Student: What are the two sequences?

Tutor: The target is the UPF0102 protein DBY24_06620 from Bacteroidales: MAKHNLLGVRGEEAAARFLMFRDYSILEQNWRVGHLEVDIIAQKRGLLIFVEVKTLADTNVILPEEHVDEEKREHLIKAAEAYLKIKNLDQQVRFDIISVTGSEPPYEIRHIENAFEVPPTFVGR

The starting binder is a nanobody: QVQLQESGGGLVQAGGSLRLSCAASAAGFSIDDAGWYRQAPGKERAAAAAAVAGVIYPAADSVKGRFTISRDNAKNTVYLQMNSLKPEDTAVYYCAASGARNFLKKYWGQGTQVTVSS

Backbone model:
């Protein structure tokens, strides 16, 4: 478990550094309300981006590019709604995945913008 | 205070080359992550190239293969090599850098003008 936790922390830091140099503003890291959690909340050109960070320790393992289970999607959507309400915001939102591969620098970083659709019932603007 | 100083800008003919430099001079600050950005008149500042967590990331297809970021750690300096310059590359070029003390604190230089004539 210590290796997994360390990899996750390094992966989230690398993702935030990557976003910052790609003209995103980092608003929150590890934001929580109740049982809802978002790894990174960022902003770019007025767009509010909720980011799930995936960390992969072994670059020799072939993994599917996008893995967002339905339960995680629902939790991220609920978290976004809560964030908008708590912060009294009405921005458009986007849900992204950043995959960070490698246990040590240099990392391989893949950024999947708009990784899943916002459901029709989402009220964000 | 961390200060970044760009140099190497100027007027150049289309097809030419320039190398921009960005030196950090604050005691105890070493550049770990760096990026080059440009802002043309009337446009938003946009990333041109970055070196983050040991990986080089070109920012836009329009400069792919023409701009290369590099660094000299002994001089605490980051470079942008710009080849095959086009008039649309005319802009103020800024460097930004972060260090290990706080990777989420980005310091900016003053900017250097690059003008590419046809």
């Amino acid at each position: 478990m210590a290796k997994h936790n360390l990899l996750g922390v390094r992966g989230e830091e690398a993702a935030a550094r990557f976003l910052m140099f790609r003209d995103y503003s980092i608003l929150e890291q590890n934001w929580r309300v109740g049982h809802l959690e978002v790894d990174i909340i960022a902003q770019k050109r007025g767009l509010l981006i909720f980011v799930e960070v995936k960390t992969l320790a072994d670059t020799n393992v072939i993994l599917p590019e996008e893995h967002v289970d339905e339960e995680k999607r629902e939790h991220l959507i609920k978290a976004a709604e809560a964030y908008l309400k708590i912060k009294n915001l009405d921005q458009q939102v986007r849900f992204d995945i950043i995959s960070v591969t490698g246990s040590e620098p240099p990392y391989e970083i893949r950024h999947i913008e708009n990784a899943f659709e916002v459901p029709p019932t989402f009220v964000g603007r | 205070q961390v200060q970044l100083q760009e140099s190497g800008g100027g007027l150049v003919q289309a097809g030419g080359s320039l190398r921009l430099s960005c030196a950090a001079s604050a005691a105890g600050f070493s550049i770990d992550d760096a990026g080059w950005y440009r802002q043309a008149p009337g446009k938003e500042r946009a990333a041109a190239a970055a070196a983050v967590a040991g990986v080089i990331y070109p920012a836009a297809d329009s400069v792919k293969g023409r701009f290369t970021i590099s660094r000299d750690n002994a001089k605490n300096t980051v470079y942008l090599q710009m080849n095959s310059l086009k008039p649309e590359d005319t802009a103020v070029y800024y460097c930004a850098a972060s260090g290990a003390r706080n990777f989420l604190k980005k310091y900016w230089g003053q900017g250097t003008q690059v003008t590419v004539s046809s």

Numbering runs sequentially along each chain, without an antibody scheme. The structures are computed, so every effect on binding is a prediction, not a measurement.

Student: Where does the nanobody sit?

Tutor: Against the target's helix bearing R17, M20 and F21, and nearby strands and loops. Binder D33 in CDR1 forms a salt bridge with target R17, CDR2 reaches target Y107 and I109, and CDR3 lies along the helix.

Student: What happens with S to R at position 30, I to K at 56 and F to Y at 103?

Tutor: A large predicted gain, making this the best design so far. In CDR3, Y103 keeps the contact with target R17, adds target E13 and hydrogen-bonds to target Q29. In CDR2, K56 newly meets target P106 and pairs backbones with target Y107. Position 30 makes no lasting contact either way. The mutations arrive together, so none earns sole credit.

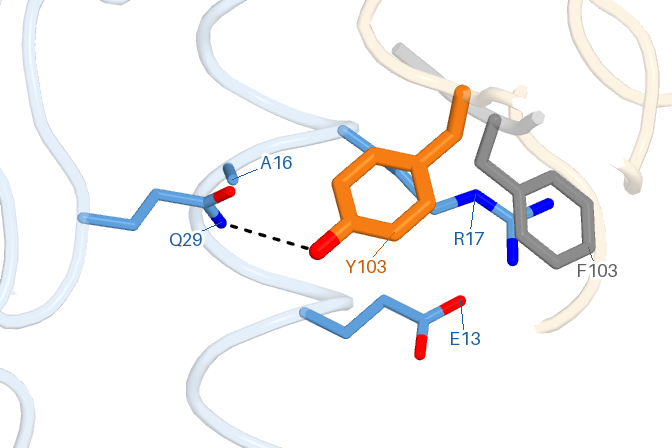
F to Y at position 103, with the old side chain gray, the new one orange, and target E13, R17 and Q29 blue. Here and below, any dashes link polar atoms that lie close in one sampled model; the description keeps to bonds found in a majority of the models.

Student: On that design, how about A to V at position 34, A to Y at 96 and L to H at 104?

Tutor: The predicted loss is large. V34 still only grazes target F21, while Y96 gains contacts with target F21 and D23. But the more polar H104 gives up target I26, and the framework's E44 loses its salt bridge to target R45, perhaps outweighing those additions.

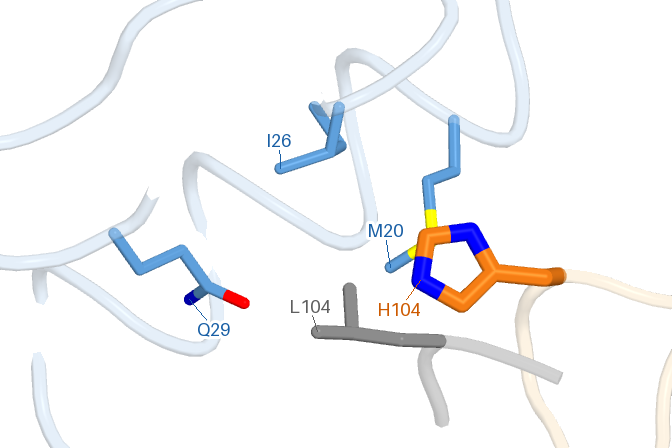
L to H at position 104, beside target M20, I26 and Q29.

Student: And Y to L at position 103 alone?

Tutor: That brings a large predicted loss. Leucine still touches target R17 but loses E13 and Q29, suggesting that tyrosine's reach and hydroxyl suit this spot.

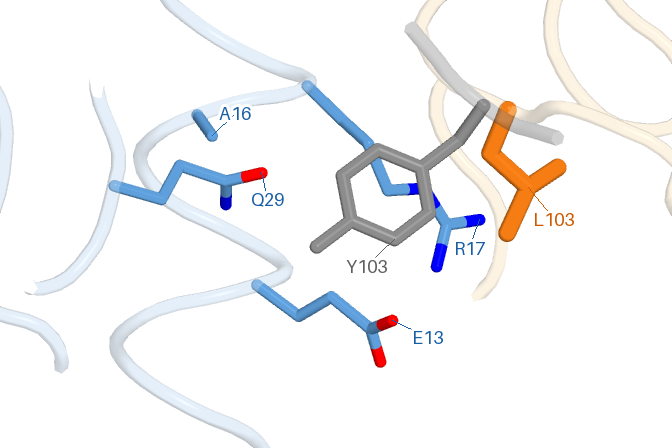
Y to L at position 103, near target E13, R17 and Q29.

Student: What about D to Q at position 32, G to S at 54 and Y to F at 103?

Tutor: Together they give a predicted loss. Neutral Q32 touches target R17 without aspartate's salt bridge, and F103 lacks the hydroxyl that bonds to target Q29. S54 preserves glycine's backbone bond to target Y107.

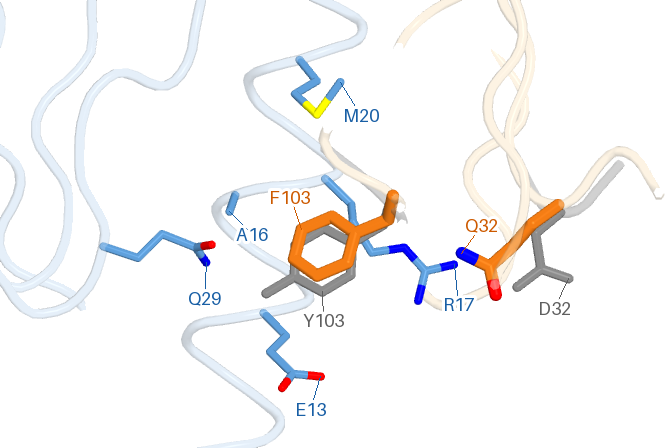
Y to F at position 103 and D to Q at 32, with target E13, R17 and Q29.

Student: What does D to Q at position 33 do?

Tutor: It causes a large predicted loss, with no reliable binding arrangement. Aspartate pairs with target R17 and rests against F21, so its negative charge probably helps anchor the nanobody.

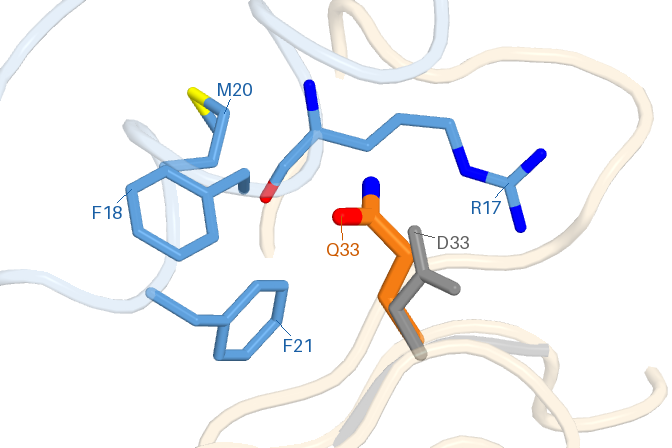
D to Q at position 33, overlaid on the earlier design's pose, near target R17 and F21.

Student: How do A to F at position 50, V to L at 55 and L to I at 104 fare?

Tutor: The result is a predicted loss. F50 extends from target F21 to R22, L55 from target I109 to F18 and Y107, and I104 keeps leucine's partners. However, binder Y57 loses its hold on target F18, F21 and R22, so the bulkier CDR2 residues may displace their neighbor.

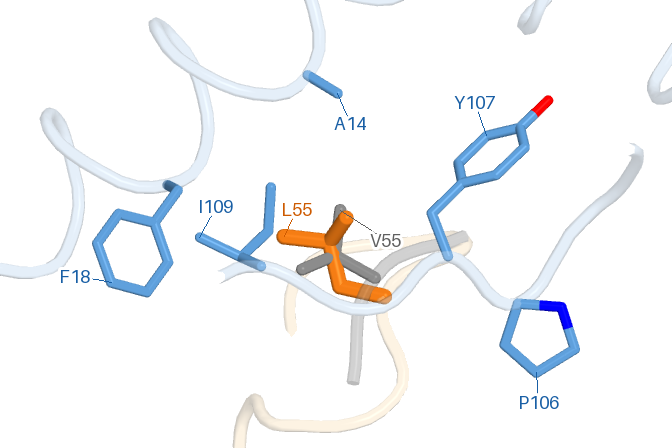
V to L at position 55, among target F18, Y107 and I109.

Student: And S to A at position 98, Y to F at 103 and L to I at 104?

Tutor: This variant shows a predicted loss. A98 settles closer to target F21, but F103 forfeits the bond to target Q29, and I104 slips off target I26. Either could contribute.

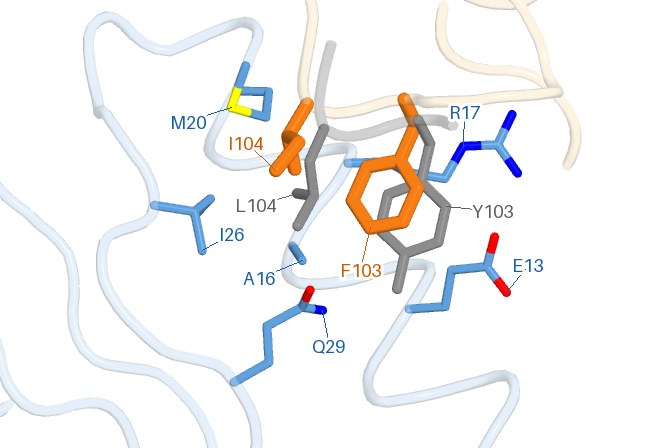
Y to F at position 103 and L to I at 104, with target R17, M20, I26 and Q29.

Student: What about A to L at position 34, A to K at 50 and V to S at 52?

Tutor: A large predicted loss follows, and the placement becomes uncertain. Binder A50 and V52 normally cover target F21, so charged and polar replacements may suit that ring poorly, though L34 could also be responsible.

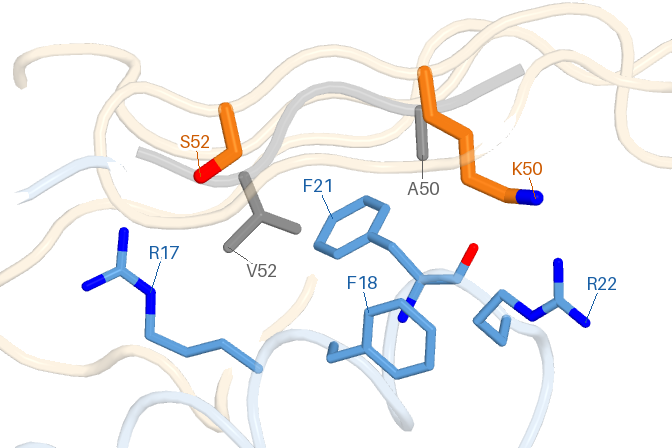
A to K at position 50 and V to S at 52, near target R17 and F21.

Student: And Y to M at position 57?

Tutor: It yields a predicted gain and becomes the best design so far. Methionine gives up tyrosine's hydrogen bonds to the target backbone and its F21 contact, but stays against target F18 and R22, while binder V55 picks up target A14. A flexible side chain may let CDR2 settle better.

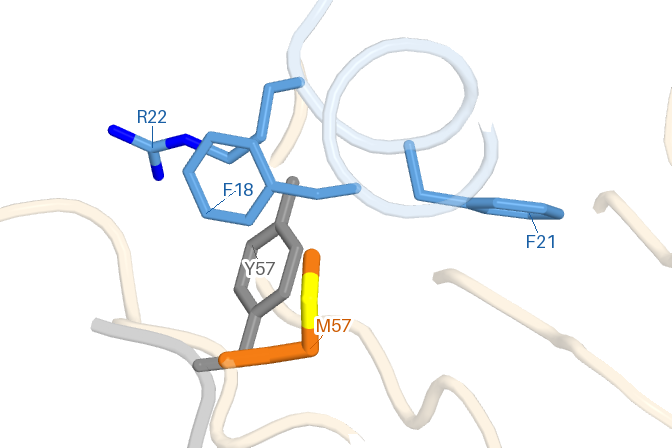
Y to M at position 57, beside target F18, F21 and R22.

Student: With M57 in place, what does S to A at position 98 do?

Tutor: The prediction is essentially unchanged, so serine stays. Both small side chains touch target F21, and the hydroxyl appears dispensable.

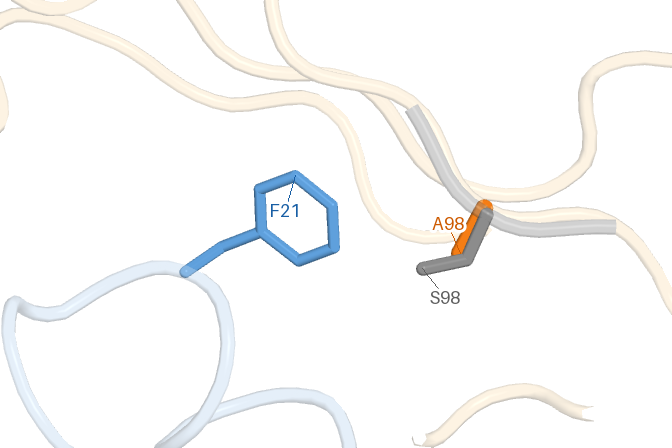
S to A at position 98, next to target F21.

Student: How about D to Q at position 33, G to M at 54 and K to Y at 106?

Tutor: There is a large predicted loss, without a dependable pose. The original residues bond to target R17 and the backbones of Y107 and M20, respectively. Q33 alone is already disruptive, so this says little about the others.

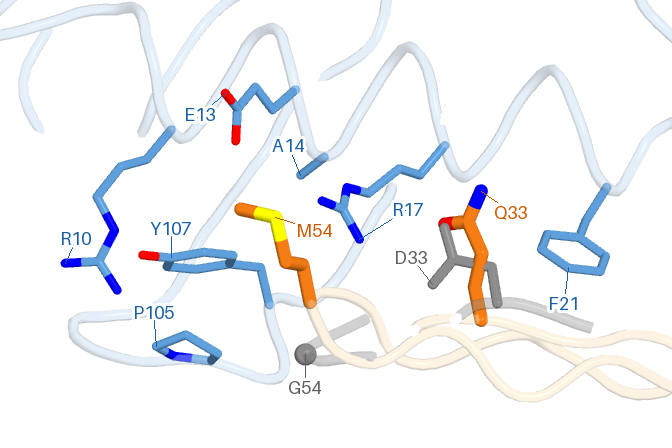
G to M at position 54 and D to Q at 33, with target R17, F21 and Y107.

Student: What about A to W at position 34, G to S at 99 and A to L at 100?

Tutor: These give a predicted gain, and the variant becomes the best design so far. L100 reaches target R17, which alanine does not, plausibly covering the arginine's nonpolar stem. W34 still only brushes target F21 and position 99 stays unengaged, though either could shape the loops. Binder D32's salt bridge to target R17 disappears, so it seems expendable here.

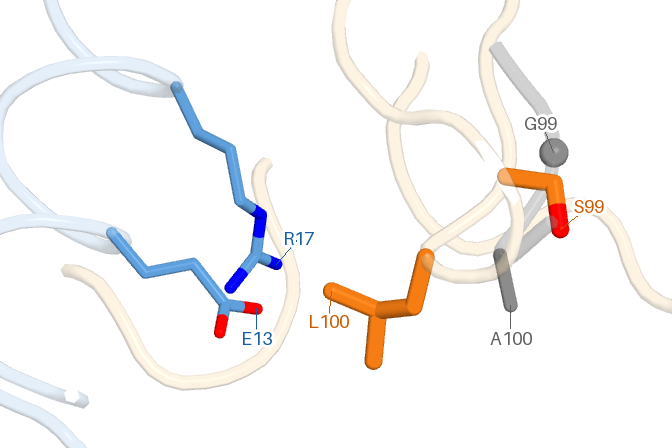
A to L at position 100 and G to S at 99, near target E13 and R17.

Student: From there, what about D to N at position 33, A to I at 50 and G to N at 54?

Tutor: The predicted loss is large. N33 and I50 stay against target F21, and N54 adds target P105, but the salt bridge to target R17 is gone. Asparagine resembles aspartate in shape, which again points toward charge.

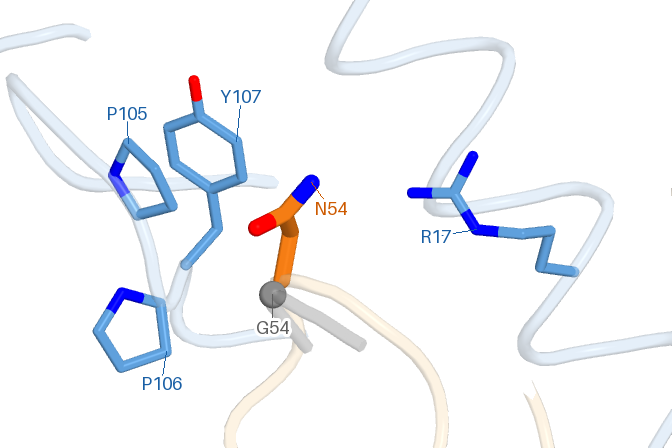
G to N at position 54, beside target P105, P106 and Y107.

Student: And D to N at position 33, G to L at 54 and L to F at 104?

Tutor: They amount to a predicted loss. L54 adds target P105 and F104 adds target Q29, but the extra packing apparently cannot offset other changes, including N33's missing salt bridge.

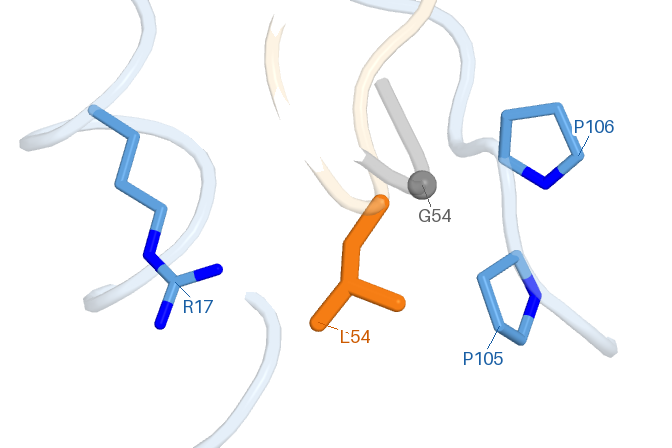
G to L at position 54, near target R17, P105 and P106.

Student: What comes of V to A at position 52, P to Y at 58 and L to I at 100?

Tutor: A predicted loss. The shorter A52 leaves target F21 and scarcely reaches R17, while Y58 loses proline's contact with target F18 and backbone bond to R22. I100 still meets target R17, so the thinner CDR2 packing is the likelier cause.

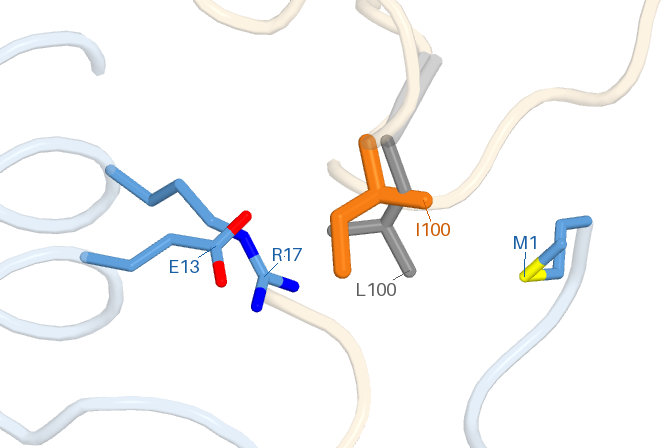
L to I at position 100, with target E13 and R17.

Student: What does D to L at position 33 do?

Tutor: It produces a large predicted loss and no trustworthy pose. Leucine has roughly aspartate's shape but cannot pair with the charge of target R17.

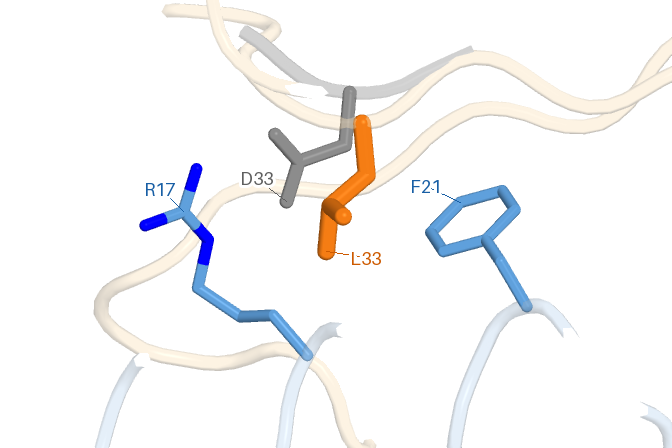
D to L at position 33, overlaid on the earlier design's pose, beside target R17 and F21.

Student: And G to D at position 35, G to R at 54 and K to N at 56?

Tutor: The outcome is a large predicted loss, with the binding mode unresolved. D35 could put charge near target F21, which glycine skims, while R54 and N56 might disturb the backbone pairing with target Y107. These possibilities cannot be separated.

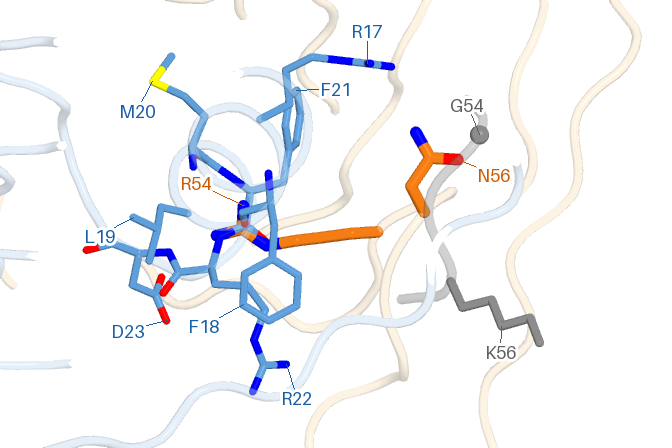
G to R at position 54 and K to N at 56, overlaid on the earlier design's pose, with target R17, F21 and R22.

Student: Which design is best overall?

Tutor: The one carrying R30, W34, K56, M57, S99, L100 and Y103: QVQLQESGGGLVQAGGSLRLSCAASAAGFRIDDWGWYRQAPGKERAAAAAAVAGVKMPAADSVKGRFTISRDNAKNTVYLQMNSLKPEDTAVYYCAASSLRNYLKKYWGQGTQVTVSS

It shows a large predicted gain over the start, with a confidently modeled interface.

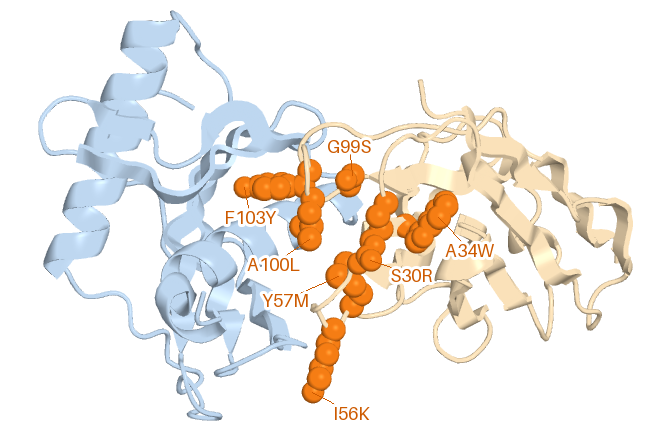
The final complex, with the target pale blue, the binder pale orange and side chains that differ from the start as orange spheres.

Student: So what does this target want from a binder?

Tutor: The predictions favor aspartate at binder position 33 against target R17, and tyrosine at 103 reaching target E13 and Q29. They favor compact nonpolar residues at 50 and 52 around target F21, methionine over tyrosine at 57 beside target F18, and backbone pairing from 54 and 56 to target Y107. With less certainty, they support leucine at 100 over target R17 and at 104 against target M20 and I26. They argue against neutralizing position 33, losing the tyrosine at 103, crowding charge around target F21, or adding bulk merely to make more contacts.